# Editing an antibody Fv against a WYL domain-containing protein

The target is a WYL domain-containing protein from Pseudomonadota, or possibly one domain of it.

Target sequence: MWMDTACDALAQGKVLELQYSGYSRCVEVHAVGISTKGNLVMRVWQIRGGSVSGEAVGWKLMNTDDASGAVILDEGSQAPRPGYKPGDRGMSSIRAEL

Starting Fv, with heavy and light chains each numbered sequentially: VH: EVQLVESGAEVKKPGSSVKVSCKASGYTFGFGVLHWVRQAPGQGLEWMGGIKTYSDTAYYAQKFQGRVTITADESTSTAYMELSSLRSEDTAVYYCARFPVVPRAPTDVWGQGTTVTVSS VL: QSALTQPASVSGSLGQSVTISCTGTSSNIGGNGYVSWYQQHPGKAPNLMIYESNRPSGVSNRFSGSKSGNTASLTISGLQAEDEADYYCSSPASGFYYVFGGGTKLTVL

Predicted structure:
């Protein structure tokens, strides 16, 4: 499913394009796992696209239930971005990380 | 730190099979892709295939398609490579490895290598 | 699979610089995948020296990497005796597939 696509982007070091909360976004995946609330989530750095908050660039924790249309681009990821710390405290378990 | 520890050396007869194990350990476990690379005596490195441990999906170099099977057991953090119909030219050191995938602070991890000797 | 092409051997004197080339195609080196360079001493596993243009922690800054078109280059400056080893380039090809160069034996004179 598209969760596997997020893990694939992480494992290949490539940018992931997806629809999230009504916007097309391009992100650099840093971790995929289960949030402390039990949701499947990914820690990403958004590099371009839209955002509900208007902050189109920066750290996001995306719930996979709100995502669709995921496509791995040939564009190389520049992860890890500054500020990333392994063992994401927003996740109760980590399925994949840098 | 991630470590890969392989099973011990094997001596096999032509026509038989060998199964090499590769156990991963480390602070933050999380297999991405685990690769298998072999090196015959006096020869270069040869990529055999790999496995996405998060989805149990394996890929094989065309040369080995049909003879190699790569699997993983997430519960034991162990991957396996089985090579069948062994020939003398399969005598080599077999490595499991994780390759670098992102540019910042790149890392690789290699097992110590498993020597497989195929002799009649 | 197309092997990446490396010279079979190169040599240089202590203190000099050498460059090892690795030529592939647009589907590997020439694509957006990152080239790895490995050093291997006899009897040991390979060791990552360069990933694209970046050094792993602990690797001397005498090692540098670059890429232009379908050719990647490893440059070793200030050659030391310990640099005498085999060197392999590697690149992703398509998806999760990888290819290696044939290897280059570096002799330090």
């Amino acid at each position: 499913m598209w969760m596997d696509t997020a893990c694939d982007a992480l494992a290949q070091g490539k940018v992931l394009e997806l629809q999230y909360s009504g916007y097309s976004r391009c992100v650099e995946v840093h971790a995929v796992g289960i949030s402390t609330k039990g949701n499947l989530v990914m820690r990403v750095w958004q590099i371009r696209g839209g955002s509900v908050s208007g902050e189109a660039v920066g750290w996001k924790l995306m719930n996979t239930d709100d995502a669709s249309g995921a496509v791995i681009l040939d564009e190389g990821s520049q992860a890890p971005r500054p500020g990333y710390k392994p063992g994401d405290r927003g996740m109760s378990s980590i399925r994949a990380e840098l | 730190e991630v470590q890969l520890v392989e099973s011990g050396a094997e001596v096999k007869k032509p026509g038989s099979s060998v199964k090499v194990s590769c156990k991963a350990s480390g602070y933050t476990f999380g297999f991405g892709v685990l690769h298998w690379v072999r090196q015959a005596p006096g020869q270069g490195l040869e990529w055999m295939g790999g496995i996405k441990t998060y989805s149990d999906t394996a890929y094989y170099a065309q040369k080995f398609q049909g003879r190699v099977t790569i699997t993983a057991d997430e519960s034991t953090s162990t991957a396996y490579m089985e090579l069948s119909s062994l020939r003398s030219e399969d005598t080599a050191v077999y490595y499991c490895a994780r390759f670098p995938v992102v540019p910042r602070a790149p890392t690789d991890v290699w097992g110590q290598g498993t020597t497989v000797t195929v002799s009649s | 699979q197309s092997a990446l092409t490396q010279p079979a051997s190169v040599s240089g004197s202590l203190g000099q610089s050498v460059t090892i080339s690795c030529t592939g195609t647009s589907s590997n080196i020439g694509g957006n995948g990152y080239v790895s360079w490995y050093q291997q001493h006899p009897g040991k596993a390979p060791n990552l020296m360069i990933y694209e243009s970046n050094r792993p922690s602990g690797v001397s800054n005498r090692f540098s990497g670059s890429k232009s078109g379908n050719t990647a280059s490893l440059t070793i400056s200030g050659l030391q005796a310990e640099d005498e080893a085999d060197y392999y380039c590697s690149s992703p090809a398509s998806g999760f597939y990888y290819v290696f160069g044939g290897g280059t034996k570096l002799t330090v004179l």

Every structure here is a computer model, and every effect on binding is predicted from those models rather than measured.

## 1. Heavy R104K

Heavy R104K scores far below the starting design. The original arginine, in CDR-H3, only grazes the target loop from Ala79 to Pro82, yet with lysine the Fv cannot be placed reliably. Both side chains are positive, so arginine's reach or hydrogen-bonding geometry may matter, though its faint contacts do not explain so large a loss.

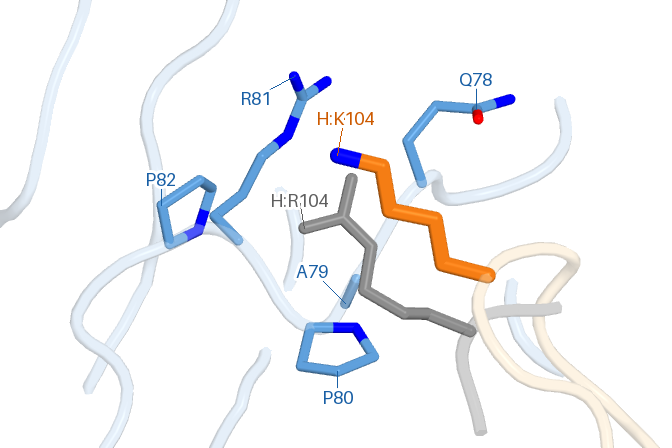
Heavy R104K beside target Gln78 to Pro82, with the old side chain in gray, the new one in orange and target residues in blue. Each close-up shows one of several predicted models, with close polar atoms joined by dashes; a bond that most other predictions lack is treated as absent in the text.

## 2. Light Y34H

Light Y34H comes out about level with the start. The CDR-L1 tyrosine brushes target Gly76, Ser77 and Gln78, while the smaller histidine brushes only Gly76. Heavy Pro103 gains packing against target Gln78 and light Asn32 loses it against target Asp74, perhaps an even trade. The start remains the running best.

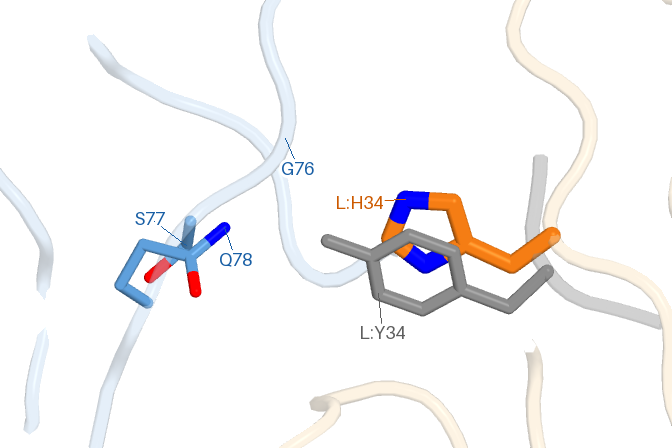
Light Y34H with target Gly76, Ser77 and Gln78.

## 3. Light Y34R

Light Y34R outperforms the start in silico. Where tyrosine skims the surface, arginine rests against target Gly76 and hydrogen-bonds to the backbone of target Gly13 and Ser77. Its long side chain, tipped with hydrogen-bond donors, suits exposed loop carbonyls, which likely outweighs the lost contact between light Asn32 and target Asp74. This mutant becomes the running best.

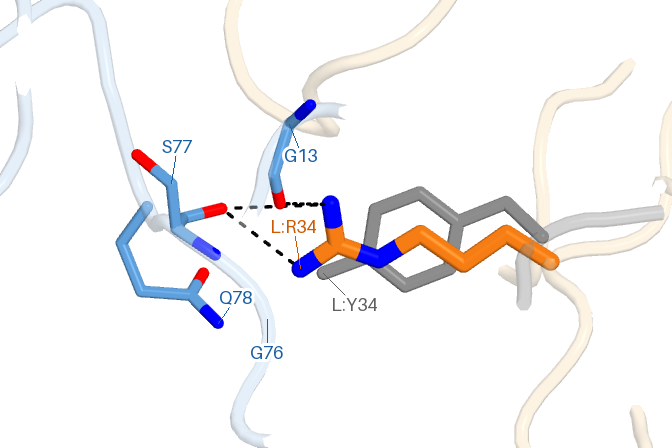
Light Y34R with target Gly13 and Gly76 to Gln78.

## 4. Heavy V102Y/R104I

The calculation strongly disfavors heavy V102Y/R104I. In the running best, heavy Val102 sits against target Ala79 and Leu98, and heavy Arg104 lies on target Pro80, near the like charge of target Arg81. The mutant has no dependable binding mode. Tyrosine may be too bulky, or the arginine may be missed, but the pair cannot separate these effects.

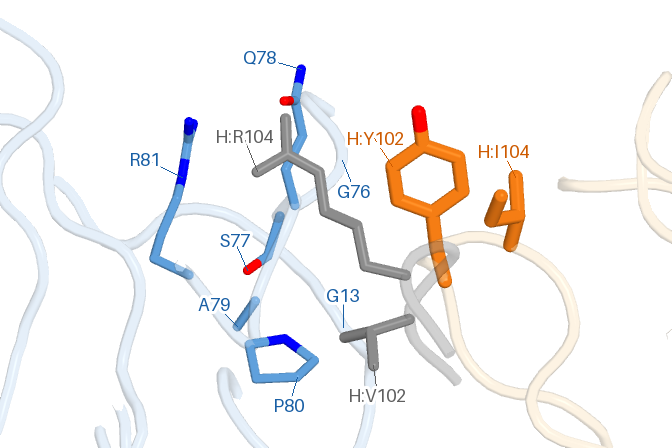
Heavy V102Y/R104I with target Gly13 and Gly76 to Arg81.

## 5. Heavy G30T/A105L

Heavy G30T/A105L comes out far ahead in the prediction. In CDR-H1, a glycine that hardly reaches the target becomes a threonine hydrogen-bonded to the backbone of target Arg95. In CDR-H3, an alanine with no lasting contact becomes a leucine lying on target Pro80 and Leu98, a natural nonpolar match.

Heavy Glu74, in the framework, also gains a salt bridge to target Arg95, while heavy Val102 loses its packing on target Leu98. Either edit or both could drive the gain, and both join the running best.

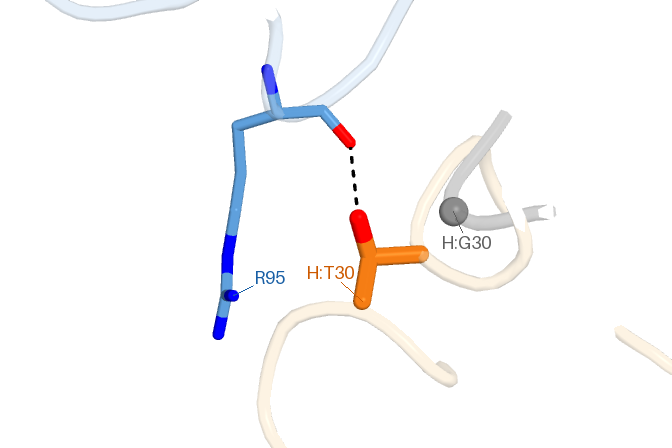
Heavy G30T with target Arg95.

## 6. Heavy F31L

With heavy F31L, the score hardly moves. Phenylalanine loosely borders target Leu10 and the strand from Arg95 to Glu97, whereas leucine settles onto Ala96 and Glu97 of that strand. Heavy Val102 and light Phe96 also pick up packing on target Leu98 and Ala11, respectively. The added contacts bring no predicted advantage, so phenylalanine stays.

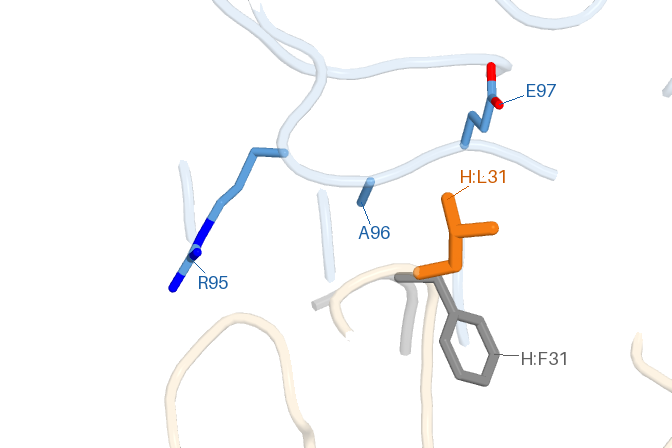
Heavy F31L with target Arg95, Ala96 and Glu97.

## 7. Heavy T30S/K52A

Heavy T30S/K52A is far inferior to the running best by the score. Before the edits, heavy Thr30 bonds to the backbone of target Arg95, and heavy Lys52 in CDR-H2 forms a salt bridge with target Asp8. Afterward, no convincing complex emerges. Serine keeps a hydroxyl while alanine erases a charge, making the salt bridge the likelier suspect, although this mutant does not isolate it.

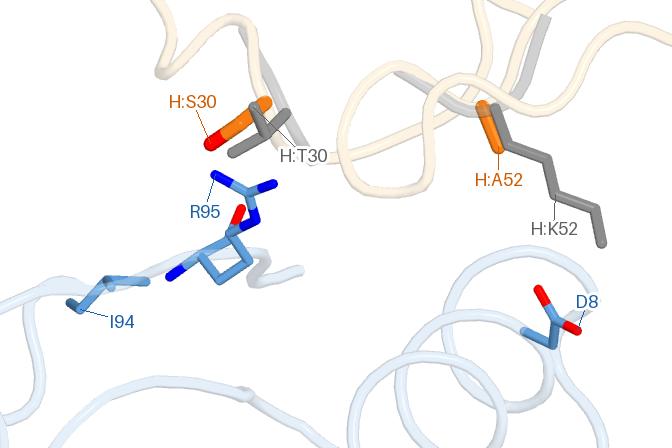
Heavy T30S/K52A laid onto the earlier design's pose, with target Asp8, Ile94 and Arg95.

## 8. Heavy S55T

Heavy S55T scores on a par with the running best. Threonine's extra methyl group turns a glancing CDR-H2 contact with target Asp4 into packing, and heavy Phe31 closes onto target Ala96. There seems to be room here but little reward for filling it, and the edit is not kept.

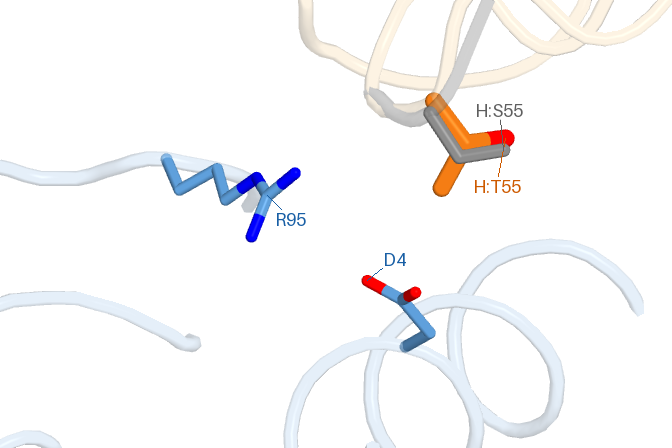
Heavy S55T with target Asp4 and Arg95.

## 9. Heavy Y54N/S55G

Heavy Y54N/S55G underperforms by a wide margin in silico. Heavy Tyr54 normally covers Cys7, Asp8 and Ala11 on the target helix, hydrogen-bonds to that aspartate and makes a backbone hydrogen bond with target Arg95. Heavy Ser55 merely skims target Asp4. The mutant's placement is uncertain, plausibly because asparagine cannot replace the ring, though glycine may also loosen the loop.

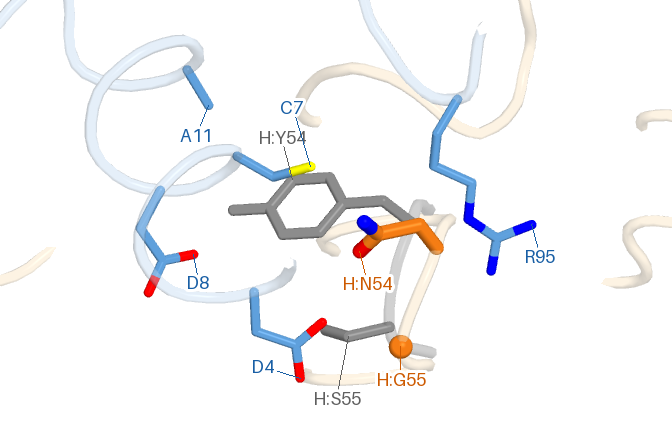
Heavy Y54N/S55G laid onto the earlier design's pose, with target Asp4, Cys7, Asp8, Ala11 and Arg95.

## 10. Heavy K52L

Heavy K52L falls far behind in the prediction. Leucine offers bulk but cannot form lysine's salt bridge to target Asp8, and the Fv finds no reliable orientation. This time the lysine changes alone, which supports the inference that the charge pair anchors the interface.

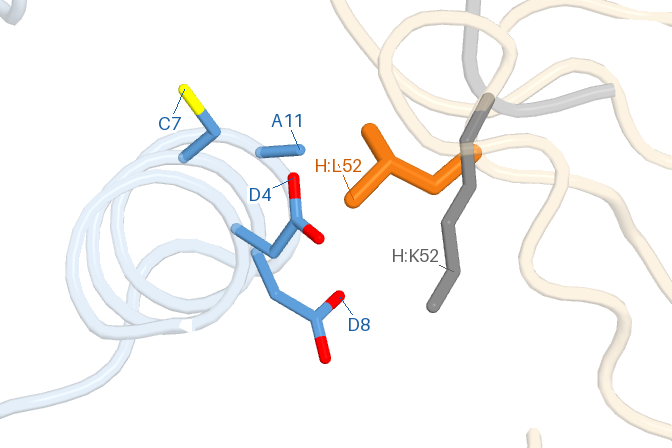
Heavy K52L with target Asp4, Cys7, Asp8 and Ala11.

## 11. Heavy S55Y/light F96L

Together, heavy S55Y/light F96L score far below the running best. Unlike serine, the tyrosine spreads over target Met3, Asp4 and Cys7 and hydrogen-bonds to the aspartate. In CDR-L3, leucine meets target Ala11 and Gln12, where phenylalanine meets Asp8 and Gln12.

The Fv also shifts, adding packing at heavy Phe31 and Val102 but breaking the salt bridge between heavy Glu74 and target Arg95. That rearrangement may cost more than the new contacts return, and neither edit can be blamed alone.

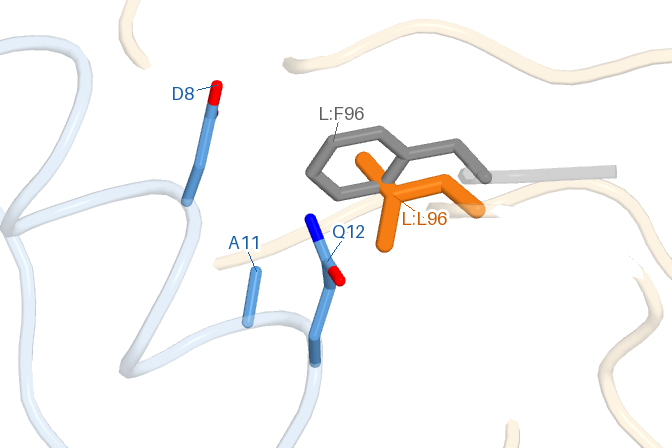
Light F96L with target Asp8, Ala11 and Gln12.

## 12. Heavy Y54L

Heavy Y54L is sharply disfavored by the calculation. Leucine lacks both the flat ring that covers the target helix and the hydroxyl suited to target Asp8, and the modelled complex becomes unreliable. Hydrophobicity alone is apparently not enough at this position.

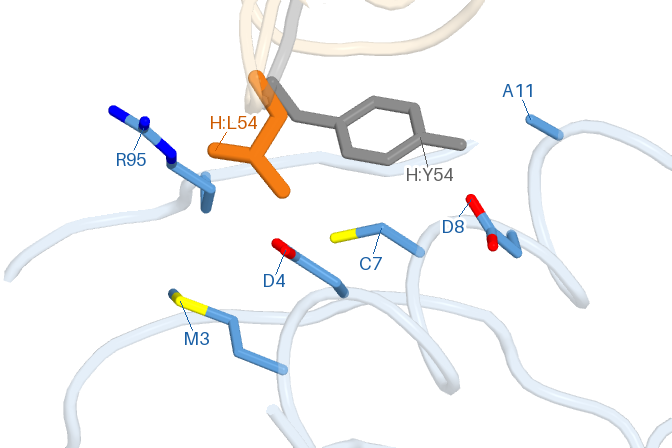
Heavy Y54L laid onto the earlier design's pose, with target residues including Cys7, Asp8, Ala11 and Arg95.

## 13. Heavy F31M

Heavy F31M roughly ties with the running best in silico. Like leucine earlier, methionine firms up phenylalanine's loose contact with target Ala96 and Glu97, and heavy Val102 regains target Leu98. The position seems to accept several sizable nonpolar side chains, and the running best is unchanged.

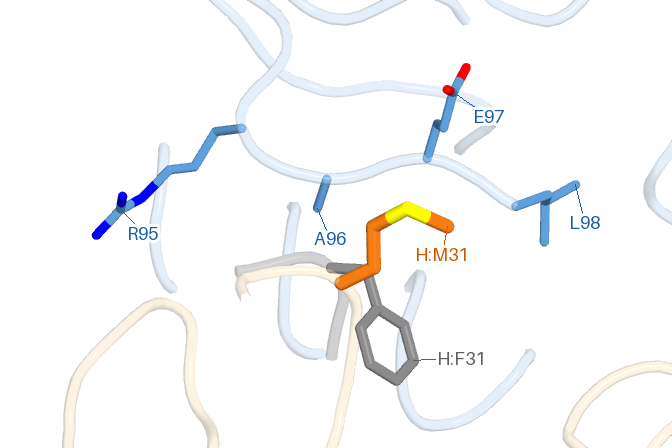
Heavy F31M with target Arg95 to Leu98.

## 14. Heavy G32T

The calculation neither favors nor disfavors heavy G32T. Glycine in CDR-H1 just reaches target Ala11, and threonine adds only faint contacts with target Leu10 and Glu97. Light Phe96 gains packing on target Ala11. The larger side chain appears to fit without gripping anything, so it is not carried forward.

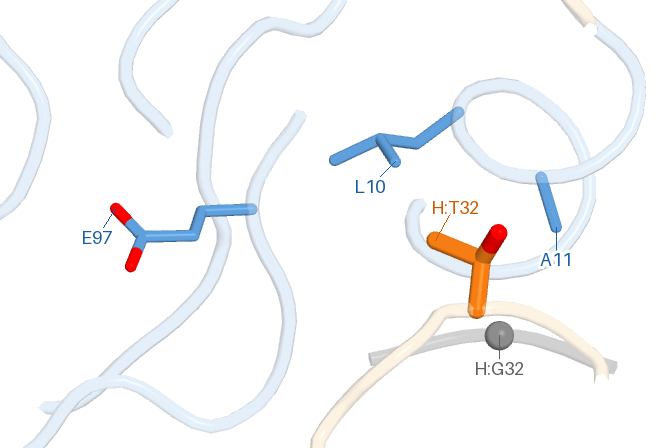
Heavy G32T with target Leu10, Ala11 and Glu97.

## 15. Light F96V

Light F96V scores about the same as the running best. Valine gives up phenylalanine's packing on target Asp8 and Gln12, keeping only a slight touch on the latter. Meanwhile, heavy Phe31 settles against target Leu10 and Ala96. Either that compensates or the light-chain ring contributes little, and the edit is set aside.

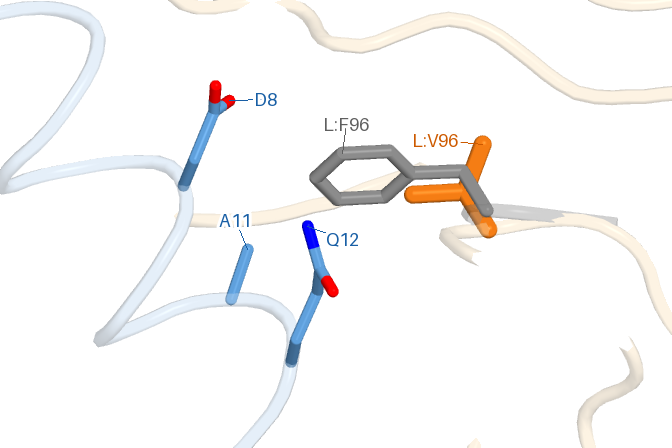
Light F96V with target Asp8, Ala11 and Gln12.

## 16. Heavy V33P

Heavy V33P is superior by the score. Proline presses against target Ala11, which valine scarcely reaches, and nearby heavy Phe31 now packs along target Ile94, Arg95 and Ala96. Proline's restricted backbone may hold CDR-H1 in a shape that fits both helix and strand. This mutant becomes the running best.

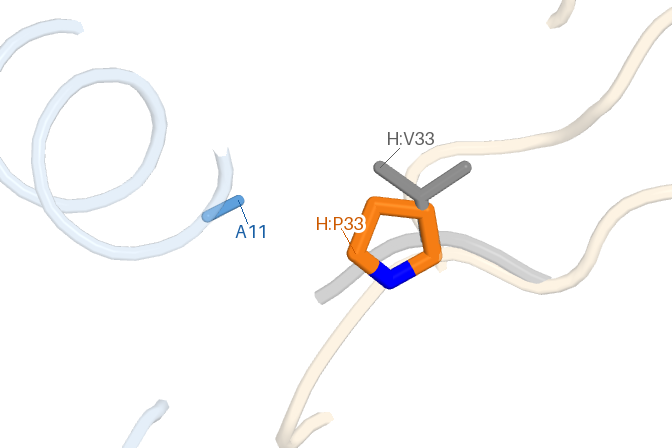
Heavy V33P with target Ala11.

## 17. Heavy L105D

Heavy L105D comes out behind in the prediction. Leucine's packing on target Pro80 and Leu98 disappears, and aspartate finds no steady partner, probably because a short, charged side chain suits this nonpolar patch poorly. Heavy Lys52 also loses packing on target Asp8, and heavy Arg104 loses its bond to the backbone of target Gln78 while moving away from target Arg81. Leucine stays.

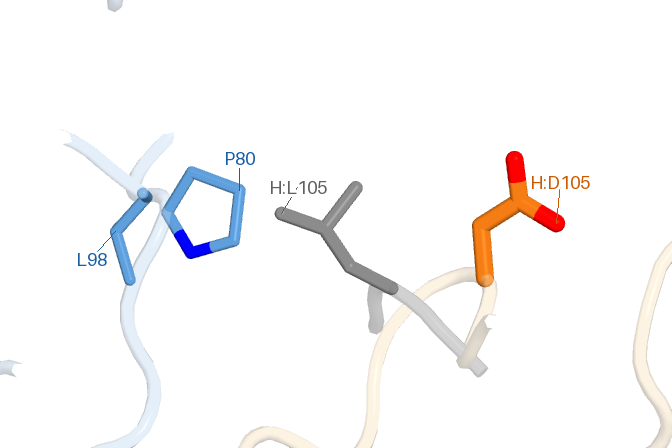
Heavy L105D with target Pro80 and Leu98.

## The final design and what the target wants

The overall best combines light Y34R with heavy G30T/V33P/A105L. It scores far above the start, and its interface is predicted with confidence.

Final sequence: VH: EVQLVESGAEVKKPGSSVKVSCKASGYTFTFGPLHWVRQAPGQGLEWMGGIKTYSDTAYYAQKFQGRVTITADESTSTAYMELSSLRSEDTAVYYCARFPVVPRLPTDVWGQGTTVTVSS VL: QSALTQPASVSGSLGQSVTISCTGTSSNIGGNGRVSWYQQHPGKAPNLMIYESNRPSGVSNRFSGSKSGNTASLTISGLQAEDEADYYCSSPASGFYYVFGGGTKLTVL

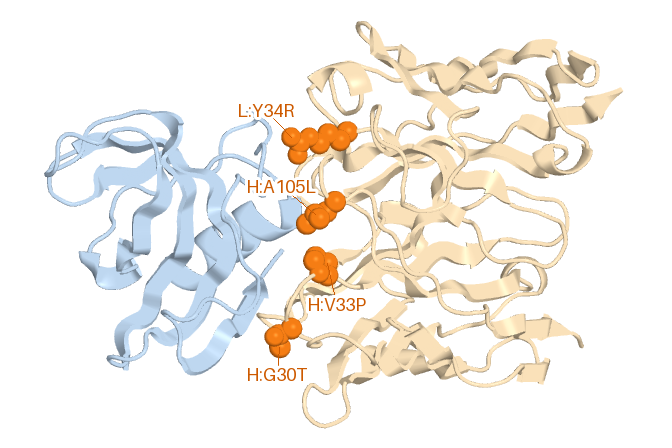
The whole final complex, with the target in pale blue, the binder in pale orange and side chains that differ from the start as orange spheres.

At the target helix, the predictions favor heavy Lys52 and Tyr54, which offer target Asp8 a positive charge and a hydrogen bond while laying a ring over target Cys7 and Ala11. Compact, nonpolar heavy Pro33 and Val101 also meet that alanine. Along the target strand, the favored design engages Arg95 through polar heavy Thr30 and acidic heavy Glu74, with a sizable nonpolar residue at heavy position 31.

At the target loops, the predictions favor light Arg34 for backbone hydrogen bonds to Gly13 and Ser77, and heavy Arg104 for those to Gln78 and Pro80. Aliphatic heavy Val102 and Leu105 cover target Ala79, Pro80 and Leu98.

The calculations argue against replacing heavy Lys52 or Tyr54 with a plain hydrophobic residue, swapping heavy Arg104 even for lysine, or putting an acid at heavy position 105. Tyrosine at heavy position 55 or 102 is suspect, though each appears only alongside another edit. Modest single edits at heavy positions 31, 32 and 55 and light position 96 are tolerated, but bring no predicted gain in binding.